# Substitutions in a nanobody against a HicB-like antitoxin protein

The starting design was a 120-residue nanobody (VHH), modelled with CDR1 lying against helical and loop residues of its target and CDR2 running along a strand. The target was the HicB-like antitoxin domain-containing protein of Parcubacteria group bacterium GW2011_GWA2_46_9, or possibly one domain of it.

Target sequence: MKYRIILEQDEDGMFVAECPSLPGCVSQGKSRKEALKNIQDAIKGYLESLKKHNEPIPPSIEEEMVEVDANLKESN

Starting design: QVQLVESGGGLVQPGGSLRLSCAASGFAFQYLAFSWVRQAPGEGFEWVSSILYGGGTRDGDSAKGRFTTSRDDAKNTLYLQMSNLQPEDTGVYYCATGDLTASNLNGGSWGQGTQVTVSS

The predicted pose of the binder on its target:
């Protein structure tokens, strides 16, 4: 399952991660990697709690990667 | 839905201490972030602090060095321990779901507030 994350660095240098599809699901870490790990743990527990309380599960995000072979400007 | 009820407000003298509680009901308490927000008489809302998943806290300027935010996931309760209170800390204190800041005070479920009065 895939969920969109908003990741920002606060004024104290901490990384704060939020999952918009899960209201109130917010974590932090001293590094980008730590914040992402903590939000994954938070999302997992949040979803399990929704299921336990028979609450609707927000749908997973579907994203696709498309490879292109194009001649672009050098600055690209 | 999450419902929130603040308590522990009251009258204290300058320099005093007070512990506010926020009892939550609903689902997923331990996986939610929460914030404390206050409103002084005749003023707008001021973000005080937030506590995130895992217990990490973020403090506004008014809280740094004086207020400690904590959570007890077993009791579904948030706490705001306030020390060295001054008359400027007088106001209604609210707890709310989410990580609210001065630029993002919209959204979340809010409690009814508890009055804190700091006066001689």
């Amino acid at each position: 399952m895939k969920y969109r994350i908003i990741l920002e660095q606060d004024e104290d240098g901490m990384f704060v991660a939020e999952c918009p599809s899960l209201p109130g699901c917010v974590s932090q870490g001293k590094s980008r990697k730590e914040a992402l790990k903590n939000i994954q743990d938070a999302i997992k527990g949040y979803l399990e709690s929704l299921k336990k309380h028979n609450e609707p599960i927000p749908p997973s995000i579907e994203e696709e990667m498309v490879e292109v072979d194009a001649n672009l400007k050098e600055s690209n | 839905q999450v419902q929130l009820v603040e308590s522990g407000g009251g009258l204290v003298q300058p320099g005093g201490s007070l512990r506010l509680s926020c009892a939550a009901s609903g689902f997923a308490f331990q996986y939610l972030a929460f914030s404390w927000v206050r409103q002084a008489p005749g003023e707008g809302f001021e973000w005080v602090s937030s506590i995130l998943y895992g217990g990490g806290t973020r403090d506004g300027d008014s809280a740094k060095g004086r207020f400690t935010t904590s959570r007890d996931d077993a009791k579904n309760t948030l706490y705001l321990q306030m020390s060295n209170l001054q008359p400027e800390d007088t106001g209604v204190y609210y707890c709310a779901t989410g990580d609210l800041t001065a630029s993002n005070l919209n959204g979340g479920s809010w409690g009814q507030g508890t009055q804190v009065t700091v006066s001689s």

All structures and binding outcomes here were computed, and none was measured experimentally. Residues are numbered sequentially along each chain, not by an antibody scheme.

In CDR1, binder F27, Y31 and L32 gathered around target Y46, while A28 made a backbone hydrogen bond to target S49. Binder A33 and Y53 formed main-chain hydrogen bonds with the backbones of target G24 and V26, respectively. Binder L52 lay along target V26 to Q28, R58 formed a salt bridge with target D10, and D99 in CDR3 rested against target V26.

## 1. Y53H

Y53H was predicted to impair binding. Besides its backbone bond, the CDR2 tyrosine had contacted target S27, D41 and A42, spanning strand and helix. The histidine design could not be placed confidently, but its smaller, more polar ring may have covered that surface less well.

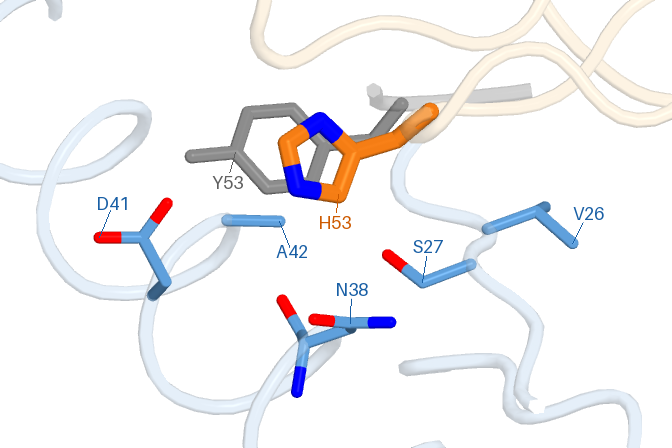
Y53H, with the old side chain in gray, the new one in orange, and target V26, S27, N38, D41 and A42 in blue. The close-ups each come from a single predicted structure, whose polar contacts are dashed; the description keeps to bonds found in a majority of the models.

## 2. Y31G

With Y31G, computed binding went down sharply. The tyrosine had lain against target G45 and Y46, where glycine leaves room for a ring to approach the helix. No reliable pose emerged, plausibly because the substitution removed that packing and loosened CDR1.

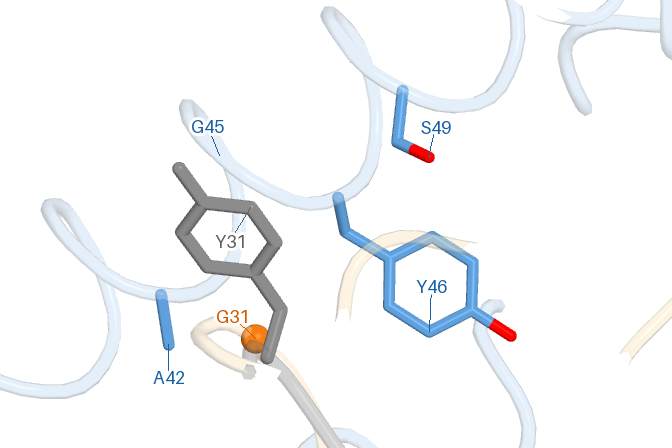
Y31G beside target A42, G45, Y46 and S49.

## 3. Y53R

Y53R was predicted to be very harmful. Arginine might in principle have paired with target D41, which the tyrosine had touched, yet the complex had no dependable arrangement. A flexible, charged chain was probably a poor replacement for a flat ring over target A42.

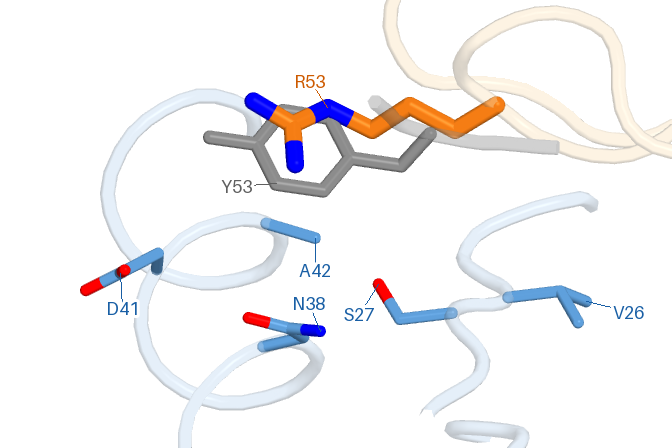
Y53R near target V26, S27, D41 and A42.

## 4. A33V

A33V was predicted to destabilize the complex severely. The alanine had sat against target V26 with its backbone bonded to target G24. The new contacts could not be determined, but a branched side chain may have crowded this close approach of the two main chains.

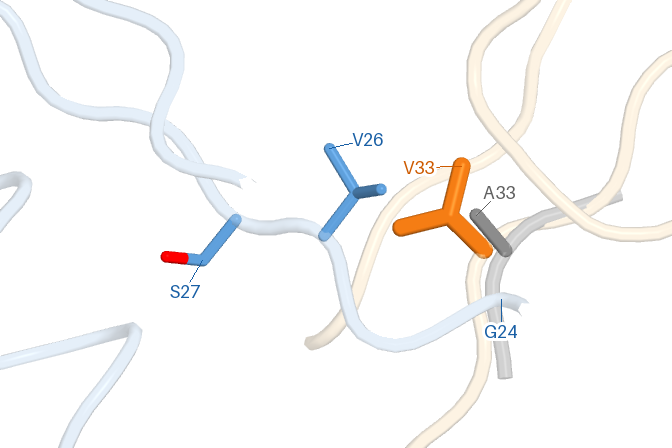
A33V with target G24, V26 and S27.

## 5. Y53W

Computed binding went down with Y53W. Tyrosine's contacts with target S27, D41 and A42 gave way to an uncertain pose. Like histidine, tryptophan cost less than arginine, suggesting that an aromatic ring partly suited the site even when its size differed.

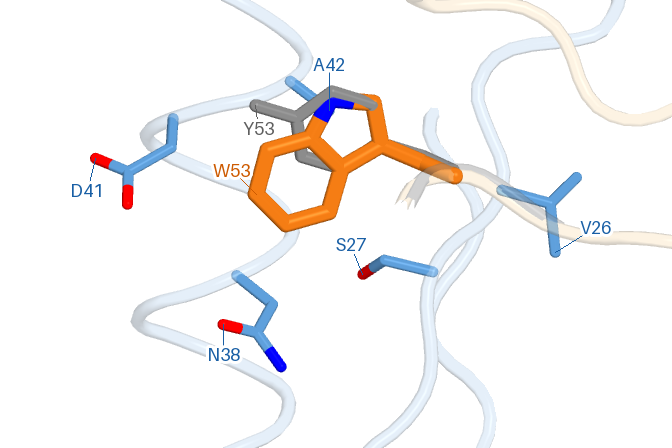
Y53W alongside target V26, S27, D41 and A42.

## 6. R58T

R58T was predicted to be harmful. Threonine is short and neutral and cannot reproduce the arginine's salt bridge to target D10. That loss was a likely cause, although the modelled complex was too uncertain to inspect.

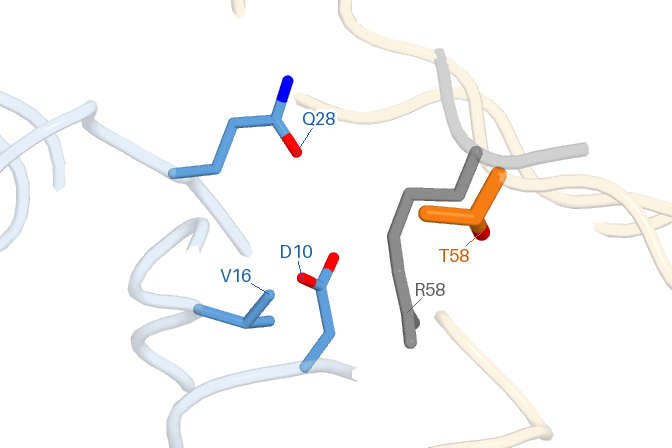
R58T with target D10, V16 and Q28.

## 7. G98N

G98N was predicted to impair binding greatly. This CDR3 glycine had only grazed target G24, and the asparagine design had no trustworthy placement, so the contacts explained little. There may have been no room for a side chain, or the loop may have needed a backbone shape that favors glycine.

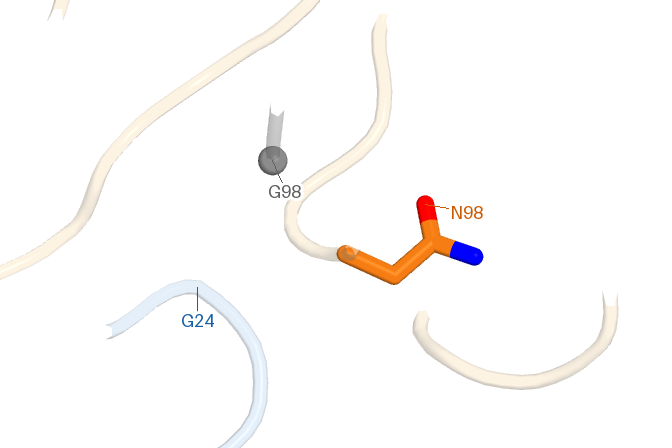
G98N next to target G24.

## 8. Y53S

Y53S sent computed binding steeply down. Serine keeps a hydroxyl but lacks the ring that had reached target D41 and A42, and no clear binding mode remained. Both nonaromatic replacements thus fared worse than both aromatic ones, pointing to the ring as an important feature.

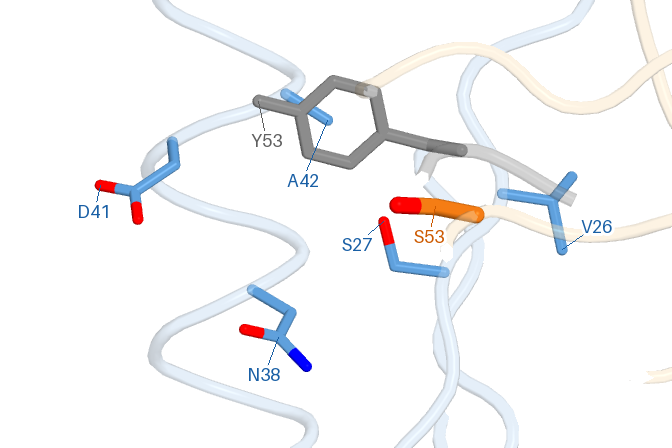
Y53S beside target V26, S27, D41 and A42.

## 9. R58N

R58N was predicted to destabilize the complex. The arginine had paired with target D10, whereas asparagine left the pose unresolved. Taken with R58T, this suggested that polarity could not replace arginine's charge and reach.

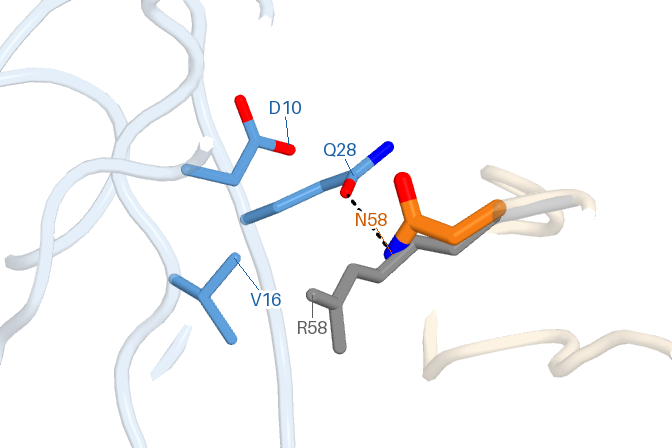
R58N near target D10, V16 and Q28.

## 10. D99T

Binding was predicted to be impaired by D99T. The aspartate had leaned on target V26 without forming a salt bridge, and the threonine design could not be positioned reliably. The contacts did not explain the loss, since threonine would ordinarily suit a neighboring valine.

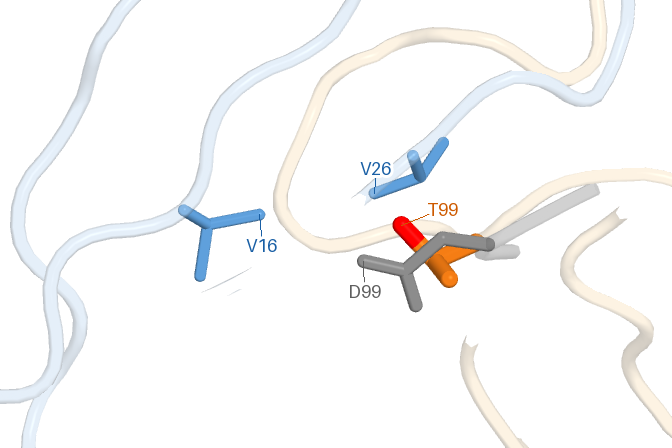
D99T with target V16 and V26.

## 11. F27M

F27M was predicted to be harmless but brought no gain. Phenylalanine had contacted target Y46, L50 and H53, and methionine retained Y46 and L50. A flexible hydrophobic chain apparently served about as well as a ring. The starting design remained the best design so far.

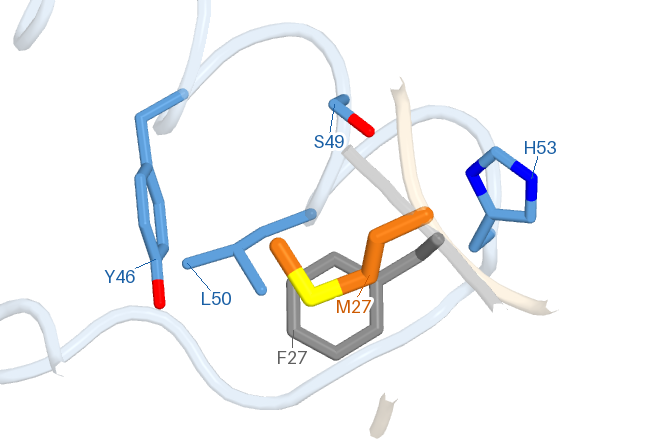
F27M alongside target Y46, S49, L50 and H53.

## 12. G98L

G98L was predicted to be highly harmful. Glycine had made only a glancing contact with target G24, and leucine yielded no credible pose. Because polar and hydrophobic replacements both fared so badly, the constraint was probably space or backbone geometry.

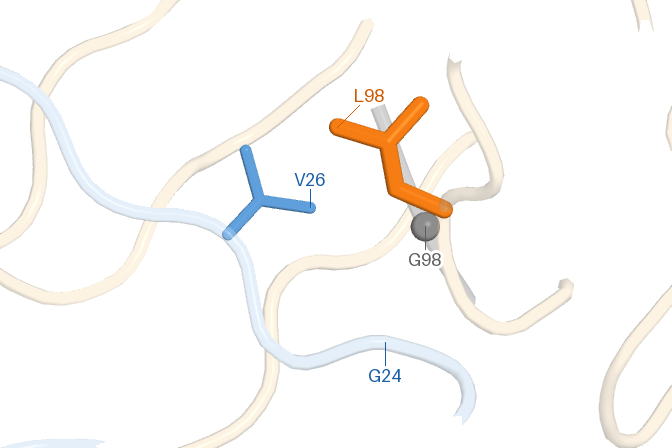
G98L beside target G24 and V26.

## 13. L52Y

L52Y was predicted to improve binding greatly. Tyrosine kept leucine's contacts with target V26, S27 and Q28 and extended to V16. Nearby, binder T57 gained a backbone hydrogen bond to target Q28 and binder R58 settled against target D10, although binder Y53 lost its packing with target S27.

The larger side chain probably covered the target's strands more fully and helped seat CDR2. This became the best design so far, and Y52 was carried forward.

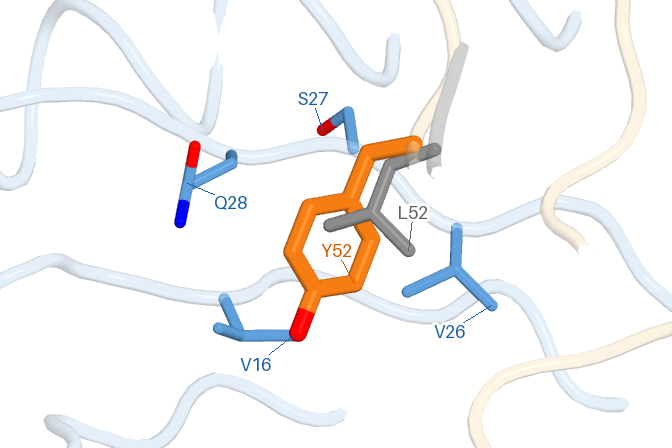
L52Y with target V16, V26, S27 and Q28.

## 14. Y31N

Adding Y31N to the L52Y design drove computed binding sharply down. Where tyrosine had covered target G45 and Y46, asparagine made no consistent contact, and the nanobody shifted. Binder T57 lost its bond to target Q28, while binder R58 gave up its packing with target D10 and gained a salt bridge to target E8. Together with Y31G, this suggested that the ring helped anchor the whole pose.

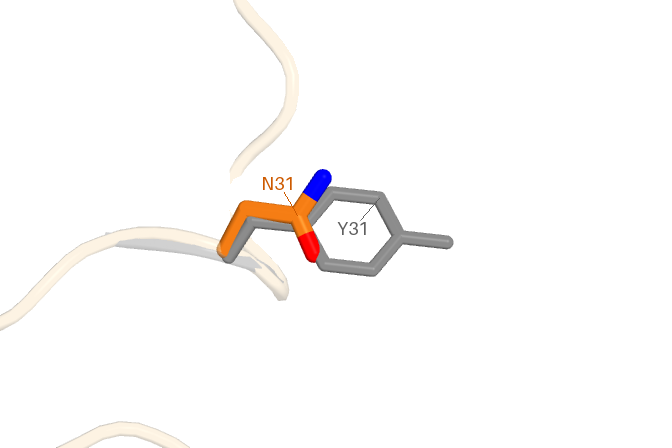
Y31N, with the old binder laid onto the new pose and no target residue close enough to be drawn.

## 15. Y52K

Y52K was predicted to destabilize the complex strongly. Lysine still touched target V16, V26, S27 and Q28 and added a hydrogen bond to Q28, but binder T57 lost its own bond to that residue. A slender, charged chain apparently could not substitute for tyrosine merely by reaching the same neighbors.

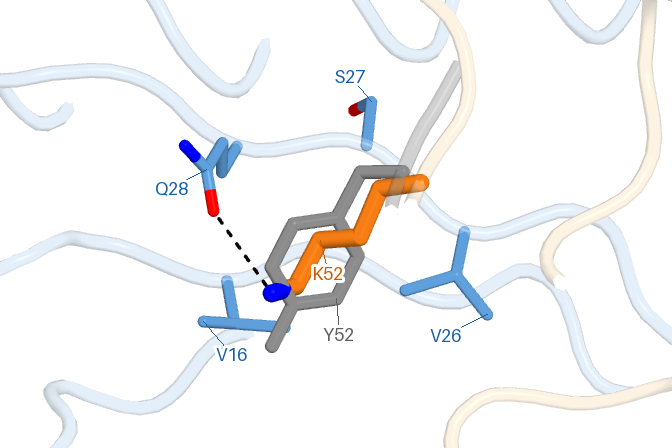
Y52K near target V16, V26, S27 and Q28.

## 16. Y52F

With Y52F, computed binding went down by a wide margin. Phenylalanine met target V16, V26, S27 and Q28 just as tyrosine had, so the contacts did not account for the drop. The comparison implicated the hydroxyl, the only difference between these side chains, although no hydrogen bond from it to the target was identified.

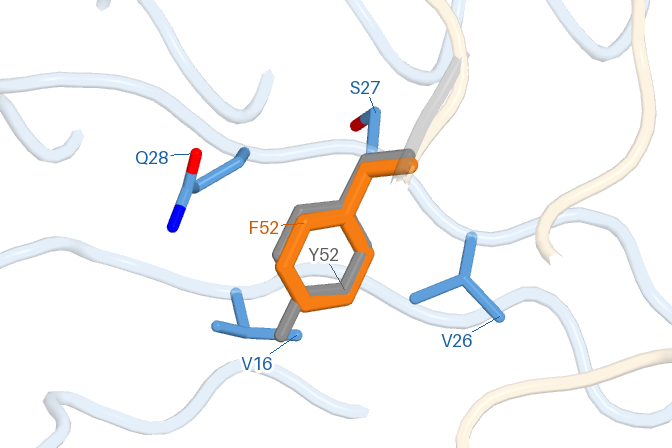
Y52F beside target V16, V26, S27 and Q28.

## 17. L32R

L32R was predicted to impair binding severely. Leucine had nestled against target G24 and Y46. Arginine stayed against Y46 and hydrogen-bonded to it and to the backbone of target P23, but the G24 contact disappeared and binder F27 lost touch with Y46. The new bonds probably did not repay the cost of placing a charge in this largely hydrophobic cluster.

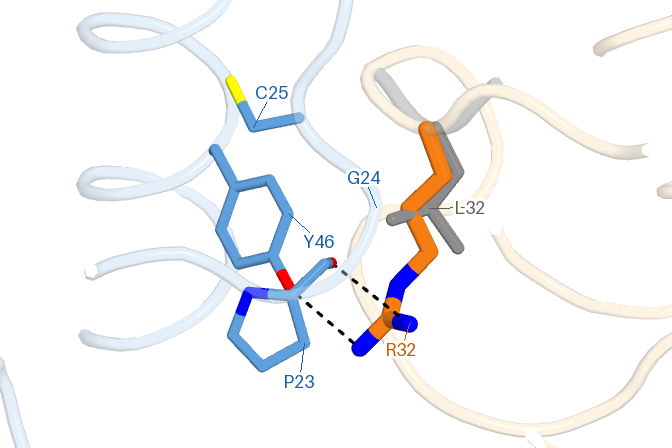
L32R with target P23, G24, C25 and Y46.

## 18. F27L

F27L left computed binding essentially unchanged and was not kept. In the best design so far, phenylalanine contacted target Y46, L50, H53 and E55, whereas leucine reached only H53 and E55. As with methionine, the position appeared to tolerate a different hydrophobic shape.

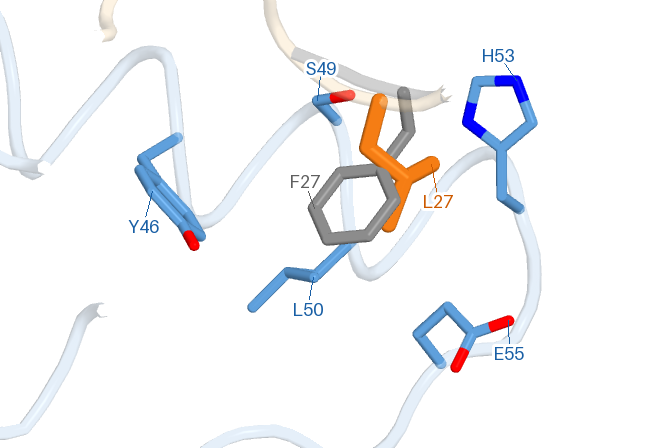
F27L near target Y46, S49, L50, H53 and E55.

## 19. A28T

A28T was predicted to be helpful and was kept. In the L52Y design, alanine had only brushed target S49, whereas threonine sat against target Y46. Binder F27 left Y46 and gained both packing and a backbone hydrogen bond with target S49, and binder Y53 regained contact with target S27. The benefit may have come from threonine's added bulk, from these adjustments, or from both.

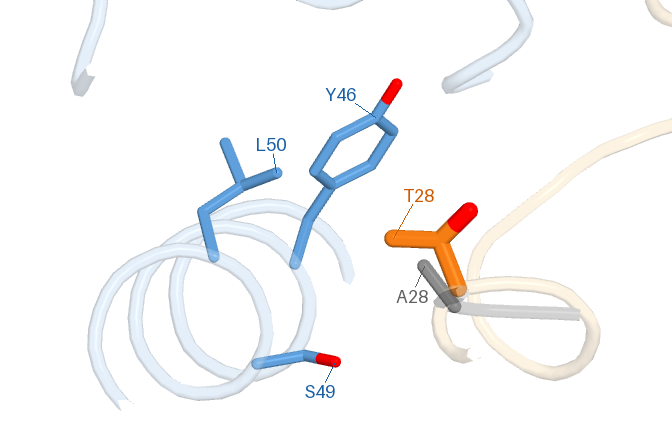
A28T alongside target Y46, S49 and L50.

## The best design and what the target favors

The best design overall combined L52Y and A28T. It was predicted to bind far better than the starting design, with moderate confidence in the modelled interface.

Final design: QVQLVESGGGLVQPGGSLRLSCAASGFTFQYLAFSWVRQAPGEGFEWVSSIYYGGGTRDGDSAKGRFTTSRDDAKNTLYLQMSNLQPEDTGVYYCATGDLTASNLNGGSWGQGTQVTVSS

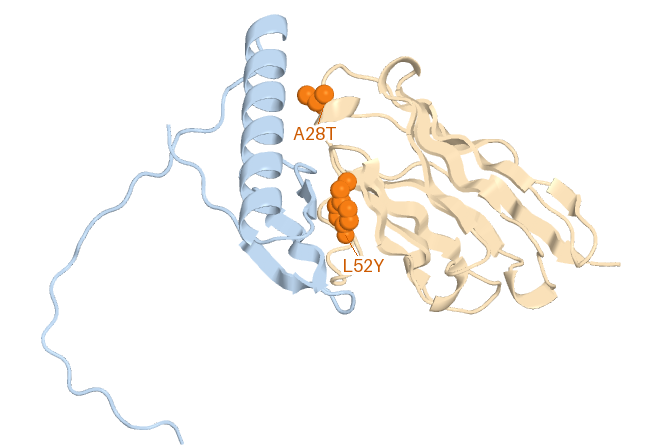
The whole final complex, with the target in pale blue, the binder in pale orange and the side chains that differ from the start as orange spheres.

Along the target's strands, the predictions favored tyrosine at binder position 52, covering target V16 and V26 to Q28, where even phenylalanine fell far short. They also favored tyrosine at 53, reaching across to the helix, and retention of binder D99 beside target V26. Arginine at 58 was preferred to short neutral residues, probably because it faced an acidic stretch: its salt bridge was with target D10 initially and E11 in the final design.

Around target Y46, the predictions favored tyrosine at binder position 31, leucine at 32 and threonine at 28, while position 27 accepted phenylalanine, methionine or leucine. They argued against removing the rings at 31 and 53, introducing positive charge at 32, 52 or 53, and enlarging binder A33 or G98, where the nanobody passed close to target G24.